Antibody variants against a P27 family phage terminase small subunit

The antibody Fv covered a largely acidic surface on its target, a P27 family phage terminase small subunit from Bacillaceae. The site took in an N-terminal helix with a hydrophobic patch, part of a later helix, and the proline-rich loop beyond it.

Target sequence: MRVSDINKLRQELLKEYENDALKRAYVERYISFLKIDKKCDTDINKNGTMIWIVNGSQRFAKTNPAVTTKLEIAKKLERLEHLIGIAAEPEAPPPKEEKKNKRKSSLI

Starting design: VH: QVQLQESGPGLVAPSQSLSITCTVSGFSLEFYDLNWVRQPPGKGLEWLGMISLRGSTYYNSALKSRLSISKDNSKSQVFLKMNSLHTDDTARYYCARELTRYLQYWGQGTTLTVSS VL: DIVLTQSPASLSASVGETVTITCRASGNINSYIAWYQQKQGKSPQLLVYYNKALADGVPSRFSGSGSGTQYSLKINSLQPEDFGSYYCQHAYYLPYTFGGGTKLEIK

A model of the two together, with the target as the first chain:
């Protein structure tokens, strides 16, 4: 994953939501998390998925914090993908509640 | 510059299998859904299926028992496989990139002829 | 699955005329509709997405409208380069489906 590819994605999404401040904010957050995710990949590639902790003459392994961060970011990325409209709907949405709330939202 | 290009066998006998490759450039497959669409000669467009940015696959209901879509993000390639070919599968096959549910960029397409 | 019924199947019109192509969905698609143009021997090109948004480089003489199950593509002041085939496509939920197409011929 290259940072230049992330920046191209940002440009395309912001162009699509030129007049939608809420979607634009979601896009910036999504892009920020993608960049953090890339930094975690760099850390894991350099240091591995386990790191050694030295305490006096003893040592033990623990999960690299970058791995934990990637797992938490994955949940946020999936939610943002739905909020932005990148994720396609796999099945018919349930008929939504009341008709009085049926209007286009900048969120779509 | 976004580009998609399909490549396939051109001519295949009935009952055999199709394998078509979509090679992409100018974007990463990690961030976009890829769709397959076909068009028989002189006829309309038929959606075949898609593979999501996260690797989930979805297919045309009538064809799904014969279809398989996969991808290799590191090679920038998406693969369409179709089994048990009939002469009715003769068509031009396209791959197309989706970002927010709409097919913005299309390949040139590759023609498949199913004939004995 | 949503079935899109597109009409007319073919249409002949003169340069400068205004035409309307319709797309009827078998269920509510909530404005998740796109329109594509395909010129002979070429790949389809996105014209309109999310019912009313014009794709990049698409002239303002193209417009989409409708809601619920009824949608239309309108082409004002036809130009010679507008001939070809037009397809609607829903994107409300998977599977996506296309309308049967409209062939536009210009005299």
């Amino acid at each position: 994953m290259r940072v230049s590819d992330i920046n191209k994605l940002r440009q395309e999404l912001l162009k699509e939501y030129e007049n939608d401040a809420l979607k634009r904010a979601y896009v910036e957050r999504y892009i920020s998390f993608l960049k953090i995710d890339k930094k975690c990949d760099t850390d894991i590639n350099k240091n591995g998925t386990m790191i050694w902790i030295v305490n006096g003459s003893q040592r033990f392994a623990k999960t690299n914090p970058a791995v934990t961060t990637k797992l938490e970011i994955a949940k946020k990325l999936e939610r943002l993908e739905h909020l932005i409209g990148i994720a396609a709907e796999p099945e018919a949405p349930p008929p939504k509640e009341e008709k009085k709330n049926k209007r286009k939202s900048s969120l779509i | 510059q976004v580009q998609l290009q399909e490549s396939g066998p051109g001519l295949v006998a009935p009952s055999q299998s199709l394998s078509i490759t979509c090679t992409v450039s100018g974007f990463s497959l990690e961030f976009y859904d890829l769709n397959w669409v076909r068009q028989p000669p002189g006829k309309g467009l038929e959606w075949l299926g898609m593979i999501s940015l996260r690797g989930s696959t979805y297919y045309n209901s009538a064809l799904k028992s014969r279809l398989s879509i996969s991808k290799d993000n590191s090679k920038s390639q998406v693969f369409l496989k179709m089994n048990s070919l009939h002469t009715d599968d003769t068509a031009r096959y396209y791959c197309a990139r989706e970002l927010t549910r709409y097919l913005q960029y299309w390949g040139q397409g590759t023609t498949l002829t199913v004939s004995s | 699955d949503i079935v899109l019924t597109q009409s007319p199947a073919s249409l002949s019109a003169s340069v400068g005329e205004t035409v309307t192509i319709t797309c009827r969905a078998s269920g509510n698609i909530n404005s998740y509709i796109a329109w594509y143009q395909q010129k002979q021997g070429k790949s389809p090109q996105l014209l309109v997405y999310y019912n009313k948004a014009l794709a990049d480089g698409v002239p303002s003489r193209f417009s989409g409208s409708g809601s619920g199950t009824q949608y239309s593509l309108k082409i004002n002041s036809l130009q010679p380069e507008d001939f070809g085939s037009y397809y609607c496509q829903h994107a409300y939920y998977l599977p996506y489906t296309f309308g049967g197409g409209t062939k536009l011929e210009i005299k």

All structures and binding effects described here were predicted by computation, and none was measured. Residues were numbered sequentially along each chain, without an antibody scheme. Each variant was made from the best design so far, the working design, and compared with it.

1. The first variant paired heavy G26T with light S31Q. The glycine had grazed target Lys8, and the serine had no steady contact. Predicted affinity stayed about level, and neither swap was kept. Heavy Thr26 made a backbone hydrogen bond to target Lys8, apparently worth little, while light Gln31 found no partner.

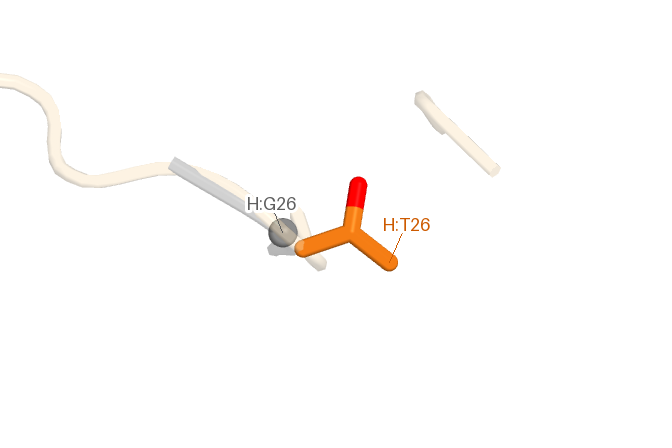
Heavy G26T is shown with no target residue near enough to draw; close-ups have the old side chain in gray, the new in orange and target residues in blue. Each close-up shows one of several predicted models, with close polar atoms joined by dashes; the discussion ignores those that don't recur across predictions.

2. Heavy R54S replaced a CDR-H2 arginine that lay against target Glu78 and formed salt bridges with it and Glu81. Predicted affinity fell steeply, so the arginine stayed. The variant could not be placed reliably on the target. Serine was probably too short, and lacked the charge, to hold the glutamate pair.

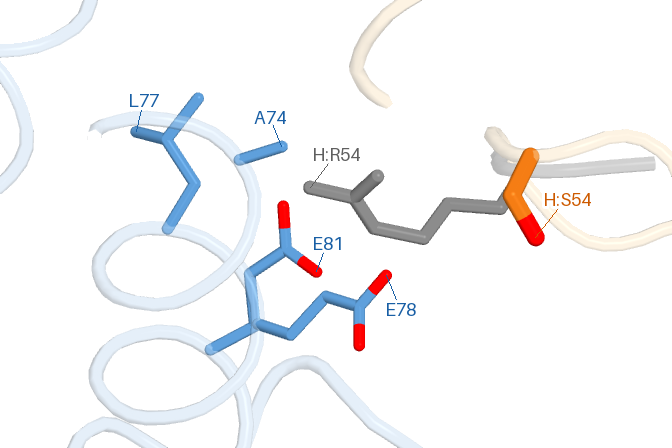
Heavy R54S is laid onto the working design's pose beside target Ala74, Leu77, Glu78 and Glu81.

3. Light Y49F and light N51E came together. The framework tyrosine had rested on target Glu16, while the asparagine had no lasting contact. The pair was predicted to be very harmful and was dropped. No dependable pose emerged. Losing a hydroxyl near a carboxylate, or adding negative charge near an acidic surface, could each have been responsible.

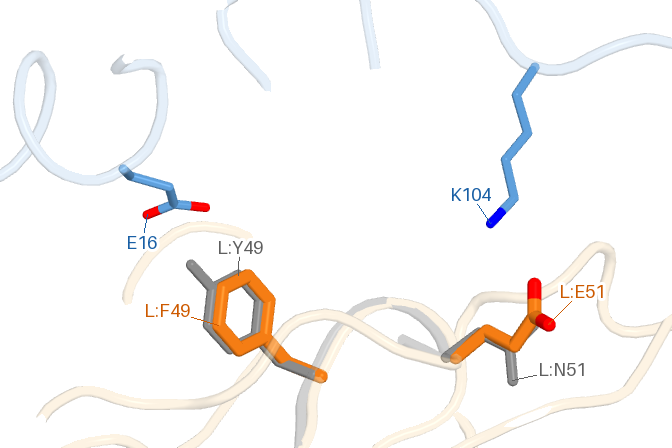
Light Y49F and N51E are laid onto the working design's pose with target Glu16 and Lys104.

4. Heavy S52T and heavy Q104Y changed residues in CDR-H2 and CDR-H3 that had not consistently touched the target. Predicted affinity rose, and both swaps entered the working design. Heavy Thr52 brushed target Ala88, and heavy Tyr104 hydrogen-bonded to target Glu16. The rigid ring presenting a hydroxyl to the carboxylate seemed the likelier contributor, but neither swap was tested alone.

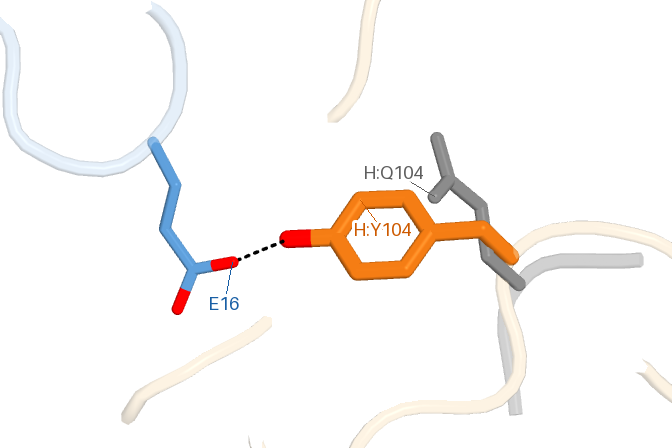
Heavy Q104Y is shown with target Glu16.

5. Heavy S28W was combined with light Y49I. The serine had sat against target Asp5, and the tyrosine against target Glu16. These swaps were expected to hurt badly and were discarded. Without a trustworthy pose, the cause remained open. Tryptophan may have crowded the start of the helix, or the shorter isoleucine may have missed the glutamate.

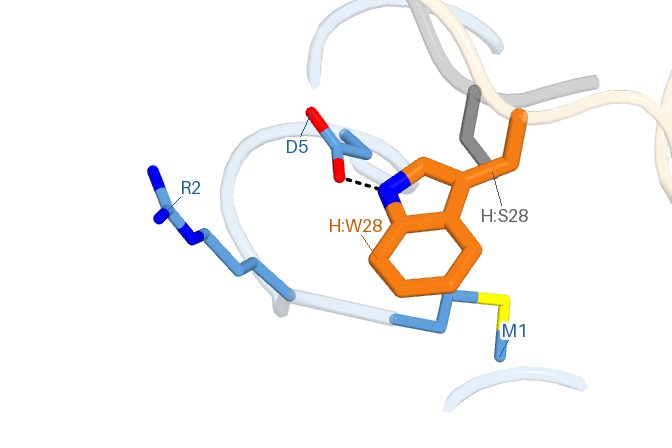
Heavy S28W is shown with target Met1, Arg2 and Asp5.

6. Next came heavy F31K and heavy Y58F. The phenylalanine had nestled among target Asp5, Ile6, Leu9 and Leu34, and the tyrosine had covered target Ala88 and Pro90. Predicted affinity decreased sharply, leaving the working design unchanged. The model gave no convincing placement. Putting a charged lysine into a mostly hydrophobic patch was a plausible cause, though the lost tyrosine hydroxyl may also have mattered.

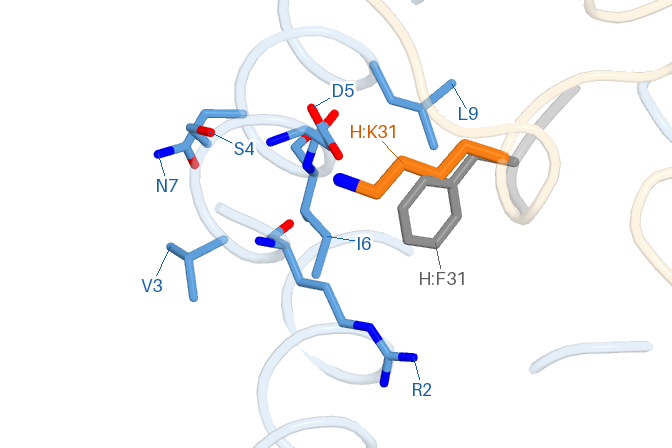
Heavy F31K is laid onto the working design's pose among target residues including Asp5, Ile6 and Leu9.

7. Heavy Y105L and light Y92Q removed two aromatic rings, the first skimming target Glu12 and the second lying against target Pro93. The variant was set aside after a large fall in predicted affinity. Heavy Leu105 had no steady contact, and light Gln92 only grazed target Glu89. The pose shifted, and other binder residues lost packing against target Ala88, Pro90 and Ala92. One or both rings may therefore have helped seat the Fv on the loop.

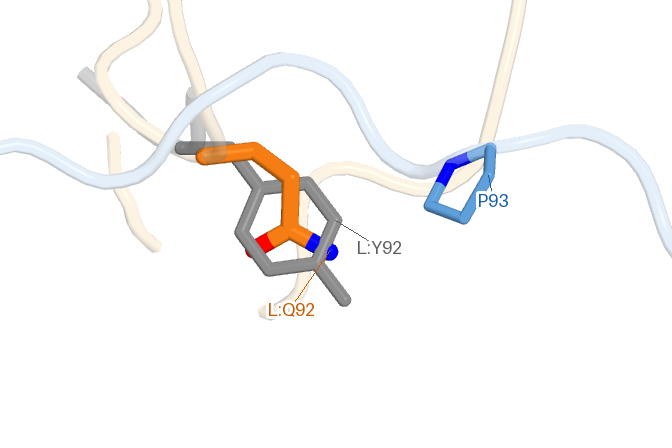
Light Y92Q is shown with target Pro93.

8. In CDR-H1, heavy G26N accompanied heavy Y32R. The glycine had just reached target Lys8, while the tyrosine had packed against target Leu9 and Glu12 and hydrogen-bonded to the latter. The swaps were predicted to be strongly harmful and were not retained. Heavy Arg32 did form a salt bridge with target Glu12, but heavy Asn26 had no stable partner, the pose moved, and heavy Thr100 came off target Ile86. A charge pair was perhaps a poor substitute for ring packing.

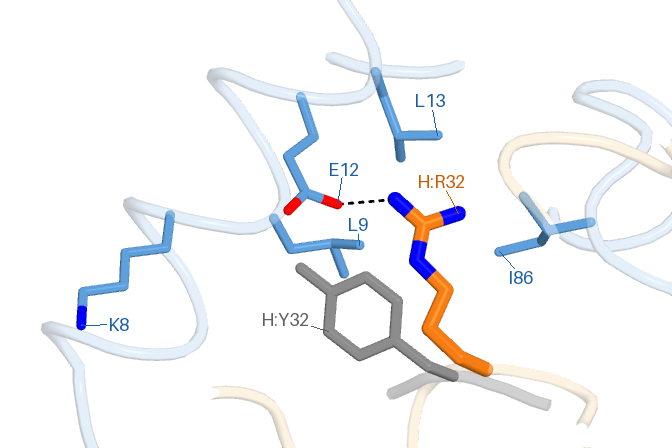
Heavy Y32R is shown with target Lys8, Leu9, Glu12, Leu13 and Ile86.

9. Heavy D33N and light A53K altered an aspartate in glancing contact with target Ile86 and an alanine with no regular contact. Predicted affinity increased, and both were carried forward. Heavy Asn33 hydrogen-bonded to the backbone of target Ile86, although heavy Thr100 lost its packing there, and light Lys53 lightly touched target Glu16. Both swaps shifted the binder's charge in the positive direction, which probably suited this acidic site, but their shares could not be separated.

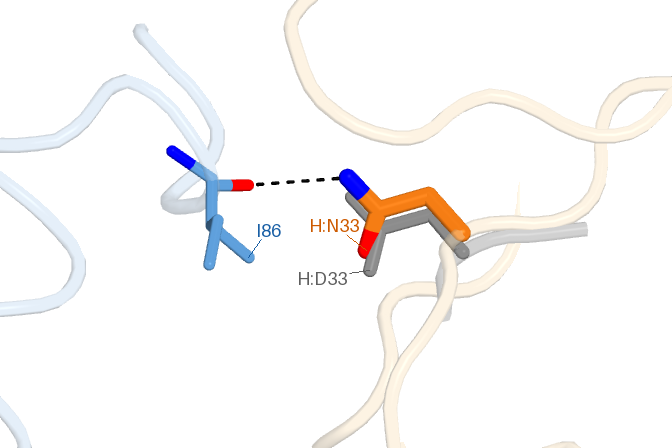
Heavy D33N is shown with target Ile86.

10. Heavy R101W was tried with light K53R. By now the arginine only brushed target Gly85 and Glu89, as the lysine did target Glu16. This combination was expected to hurt greatly and went no further. Light Arg53 hydrogen-bonded to the backbone of target Glu16, but heavy Trp101 made no lasting contact, and heavy Thr100 left target Gly85. Trading a positive charge for a bulky ring may have unsettled CDR-H3 beside the acidic loop.

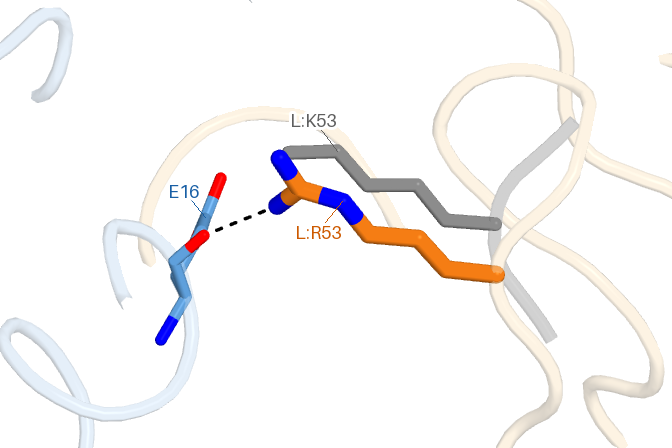
Light K53R is shown with target Glu16.

11. Heavy R97K and heavy L99F both lay in CDR-H3, where the arginine had formed a salt bridge with target Glu12 and the leucine had leaned on target Glu12 and Leu13. Together they were predicted to be harmless but no real gain, so the working design stood. Both new side chains reproduced those contacts, suggesting that similar chemistry sufficed. Heavy Thr100 lost its hydrogen bond to target Glu16 and its packing on Gly85, perhaps offset by new bonds to that glutamate from light Tyr49 and Lys53.

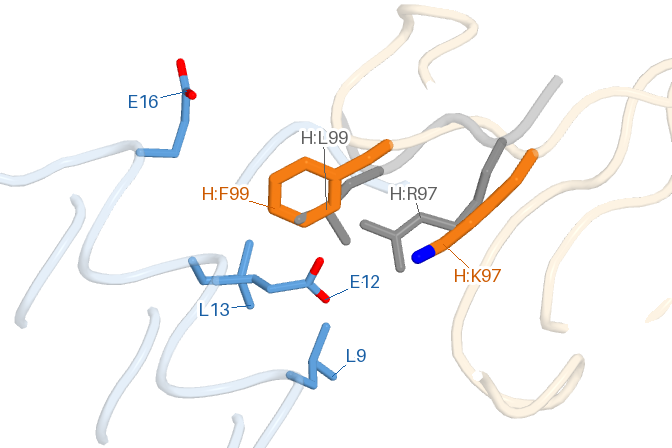
Heavy R97K and L99F are shown with target Leu9, Glu12, Leu13 and Glu16.

12. Heavy G26A and heavy Y32I replaced the glycine bordering target Lys8 and the tyrosine resting on target Leu9 and Glu12. Predicted affinity fell, and neither was adopted. Heavy Ala26 grazed target Asp5 and Lys8, while heavy Ile32 lost steady contact. Gains elsewhere, including a hydrogen bond from heavy Tyr105 to target Glu12, did not compensate. Isoleucine probably lacked the reach and flat face of the ring.

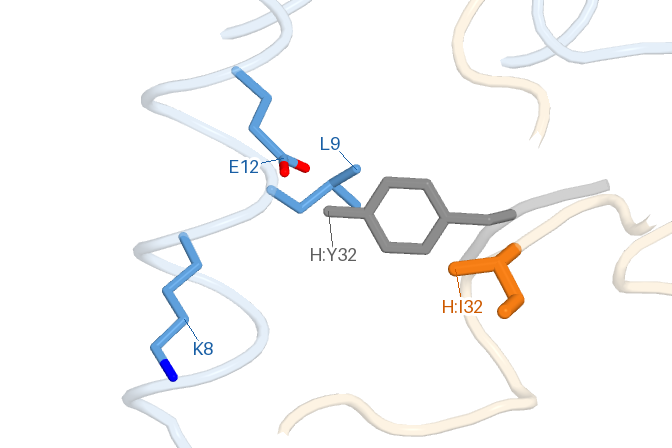
Heavy Y32I is shown with target Lys8, Leu9 and Glu12.

13. Heavy F31L was a single swap of the phenylalanine then packed against target Met1, Asp5, Ile6, Leu9 and Leu34. It was predicted to be helpful and joined the working design. Leucine kept all those contacts, and heavy Ser28 gained packing against target Met1. The smaller hydrophobic side chain may have let CDR-H1 settle more snugly onto the helix.

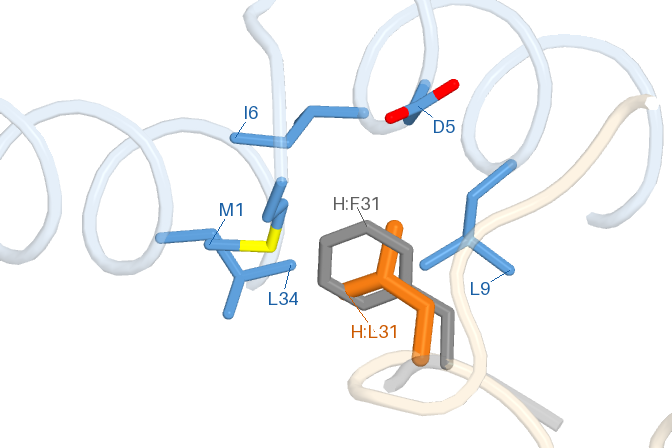
Heavy F31L is shown with target Met1, Asp5, Ile6, Leu9 and Leu34.

14. Heavy L53Y and light Y92T changed a leucine lying on target Ile86 and the tyrosine on target Pro93. With a decrease in predicted affinity, the variant was left behind. Heavy Tyr53 still met target Ile86 and added packing and a hydrogen bond to target Glu81, while light Thr92 still met the proline. However, packing was lost between heavy Leu31 and target Leu34, and between heavy Arg54 and target Glu78. The new ring may have nudged these contacts apart, or threonine may have covered the proline less well.

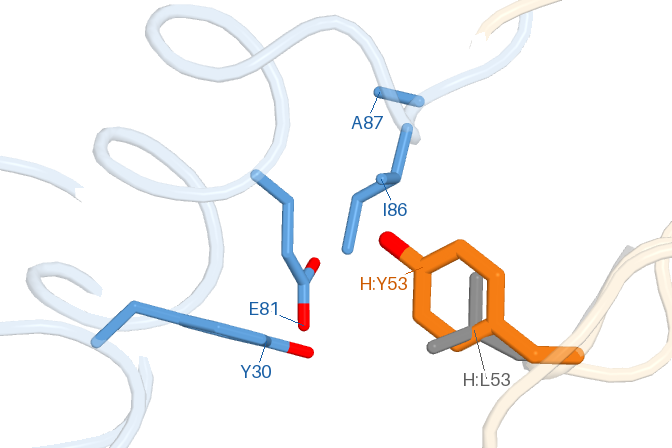
Heavy L53Y is shown with target Tyr30, Glu81, Ile86 and Ala87.

15. Heavy L31A and heavy R97H replaced the leucine in the hydrophobic patch and the arginine paired with target Glu12. The swaps were expected to hurt, and the working design was retained. Heavy Ala31 reached only target Met1 and Leu9, and heavy His97, shorter and mostly uncharged, made no salt bridge. Either loss could have outweighed a new backbone hydrogen bond from heavy Gly26 to target Lys8.

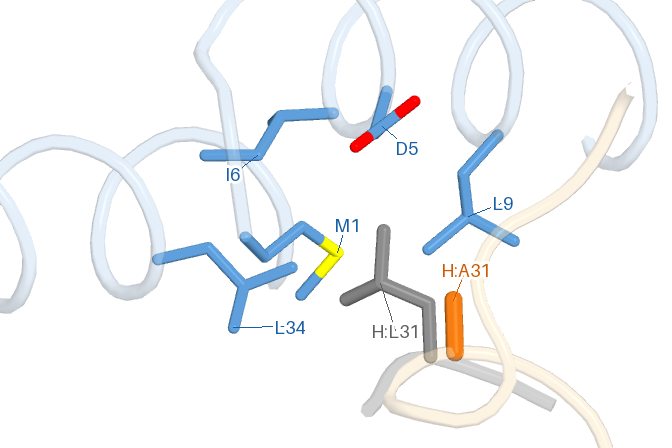
Heavy L31A is shown with target Met1, Asp5, Ile6, Leu9 and Leu34.

The best design overall was variant 13, carrying heavy F31L, D33N, S52T and Q104Y with light A53K. Its predicted affinity was far above that of the start, and its interface was modelled with confidence.

Final design: VH: QVQLQESGPGLVAPSQSLSITCTVSGFSLELYNLNWVRQPPGKGLEWLGMITLRGSTYYNSALKSRLSISKDNSKSQVFLKMNSLHTDDTARYYCARELTRYLYYWGQGTTLTVSS VL: DIVLTQSPASLSASVGETVTITCRASGNINSYIAWYQQKQGKSPQLLVYYNKKLADGVPSRFSGSGSGTQYSLKINSLQPEDFGSYYCQHAYYLPYTFGGGTKLEIK

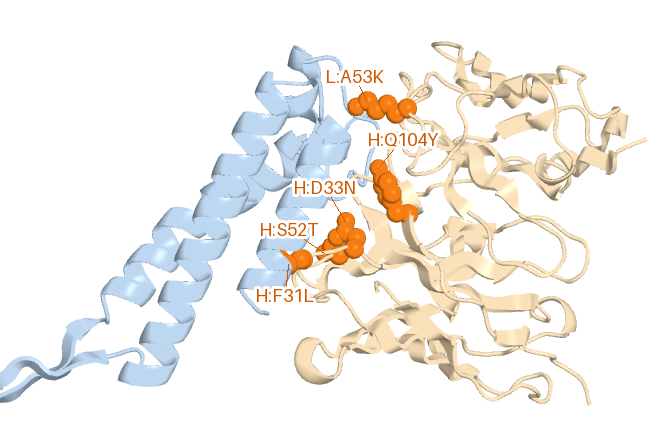
The whole final complex has the target in pale blue, the binder in pale orange, and side chains that differ from the start as orange spheres.

On the target's N-terminal helix, the predictions favored a medium-sized hydrophobic side chain at heavy 31, with leucine ahead of phenylalanine. Around target Glu12 they favored tyrosine at heavy 32, a positive charge at heavy 97, and leucine or phenylalanine at heavy 99. Target Glu16 was best served by heavy Thr100 and Tyr104 with light Tyr49 and Lys53. Farther along, the models called for heavy Arg54 across target Glu78 and Glu81, heavy Asn33 and Leu53 at target Ile86, and tyrosines at heavy 58 and light 92 against the prolines, beside the untested light Tyr93 and Leu94.

The clearest predicted thing to avoid was losing heavy Arg54. Paired swaps argued more tentatively against charged or tiny residues at heavy 31, tryptophan at heavy 28 or 101, added negative charge, and removal of interface tyrosines. A new hydrogen bond or salt bridge did not by itself ensure higher predicted affinity, especially where existing packing was lost.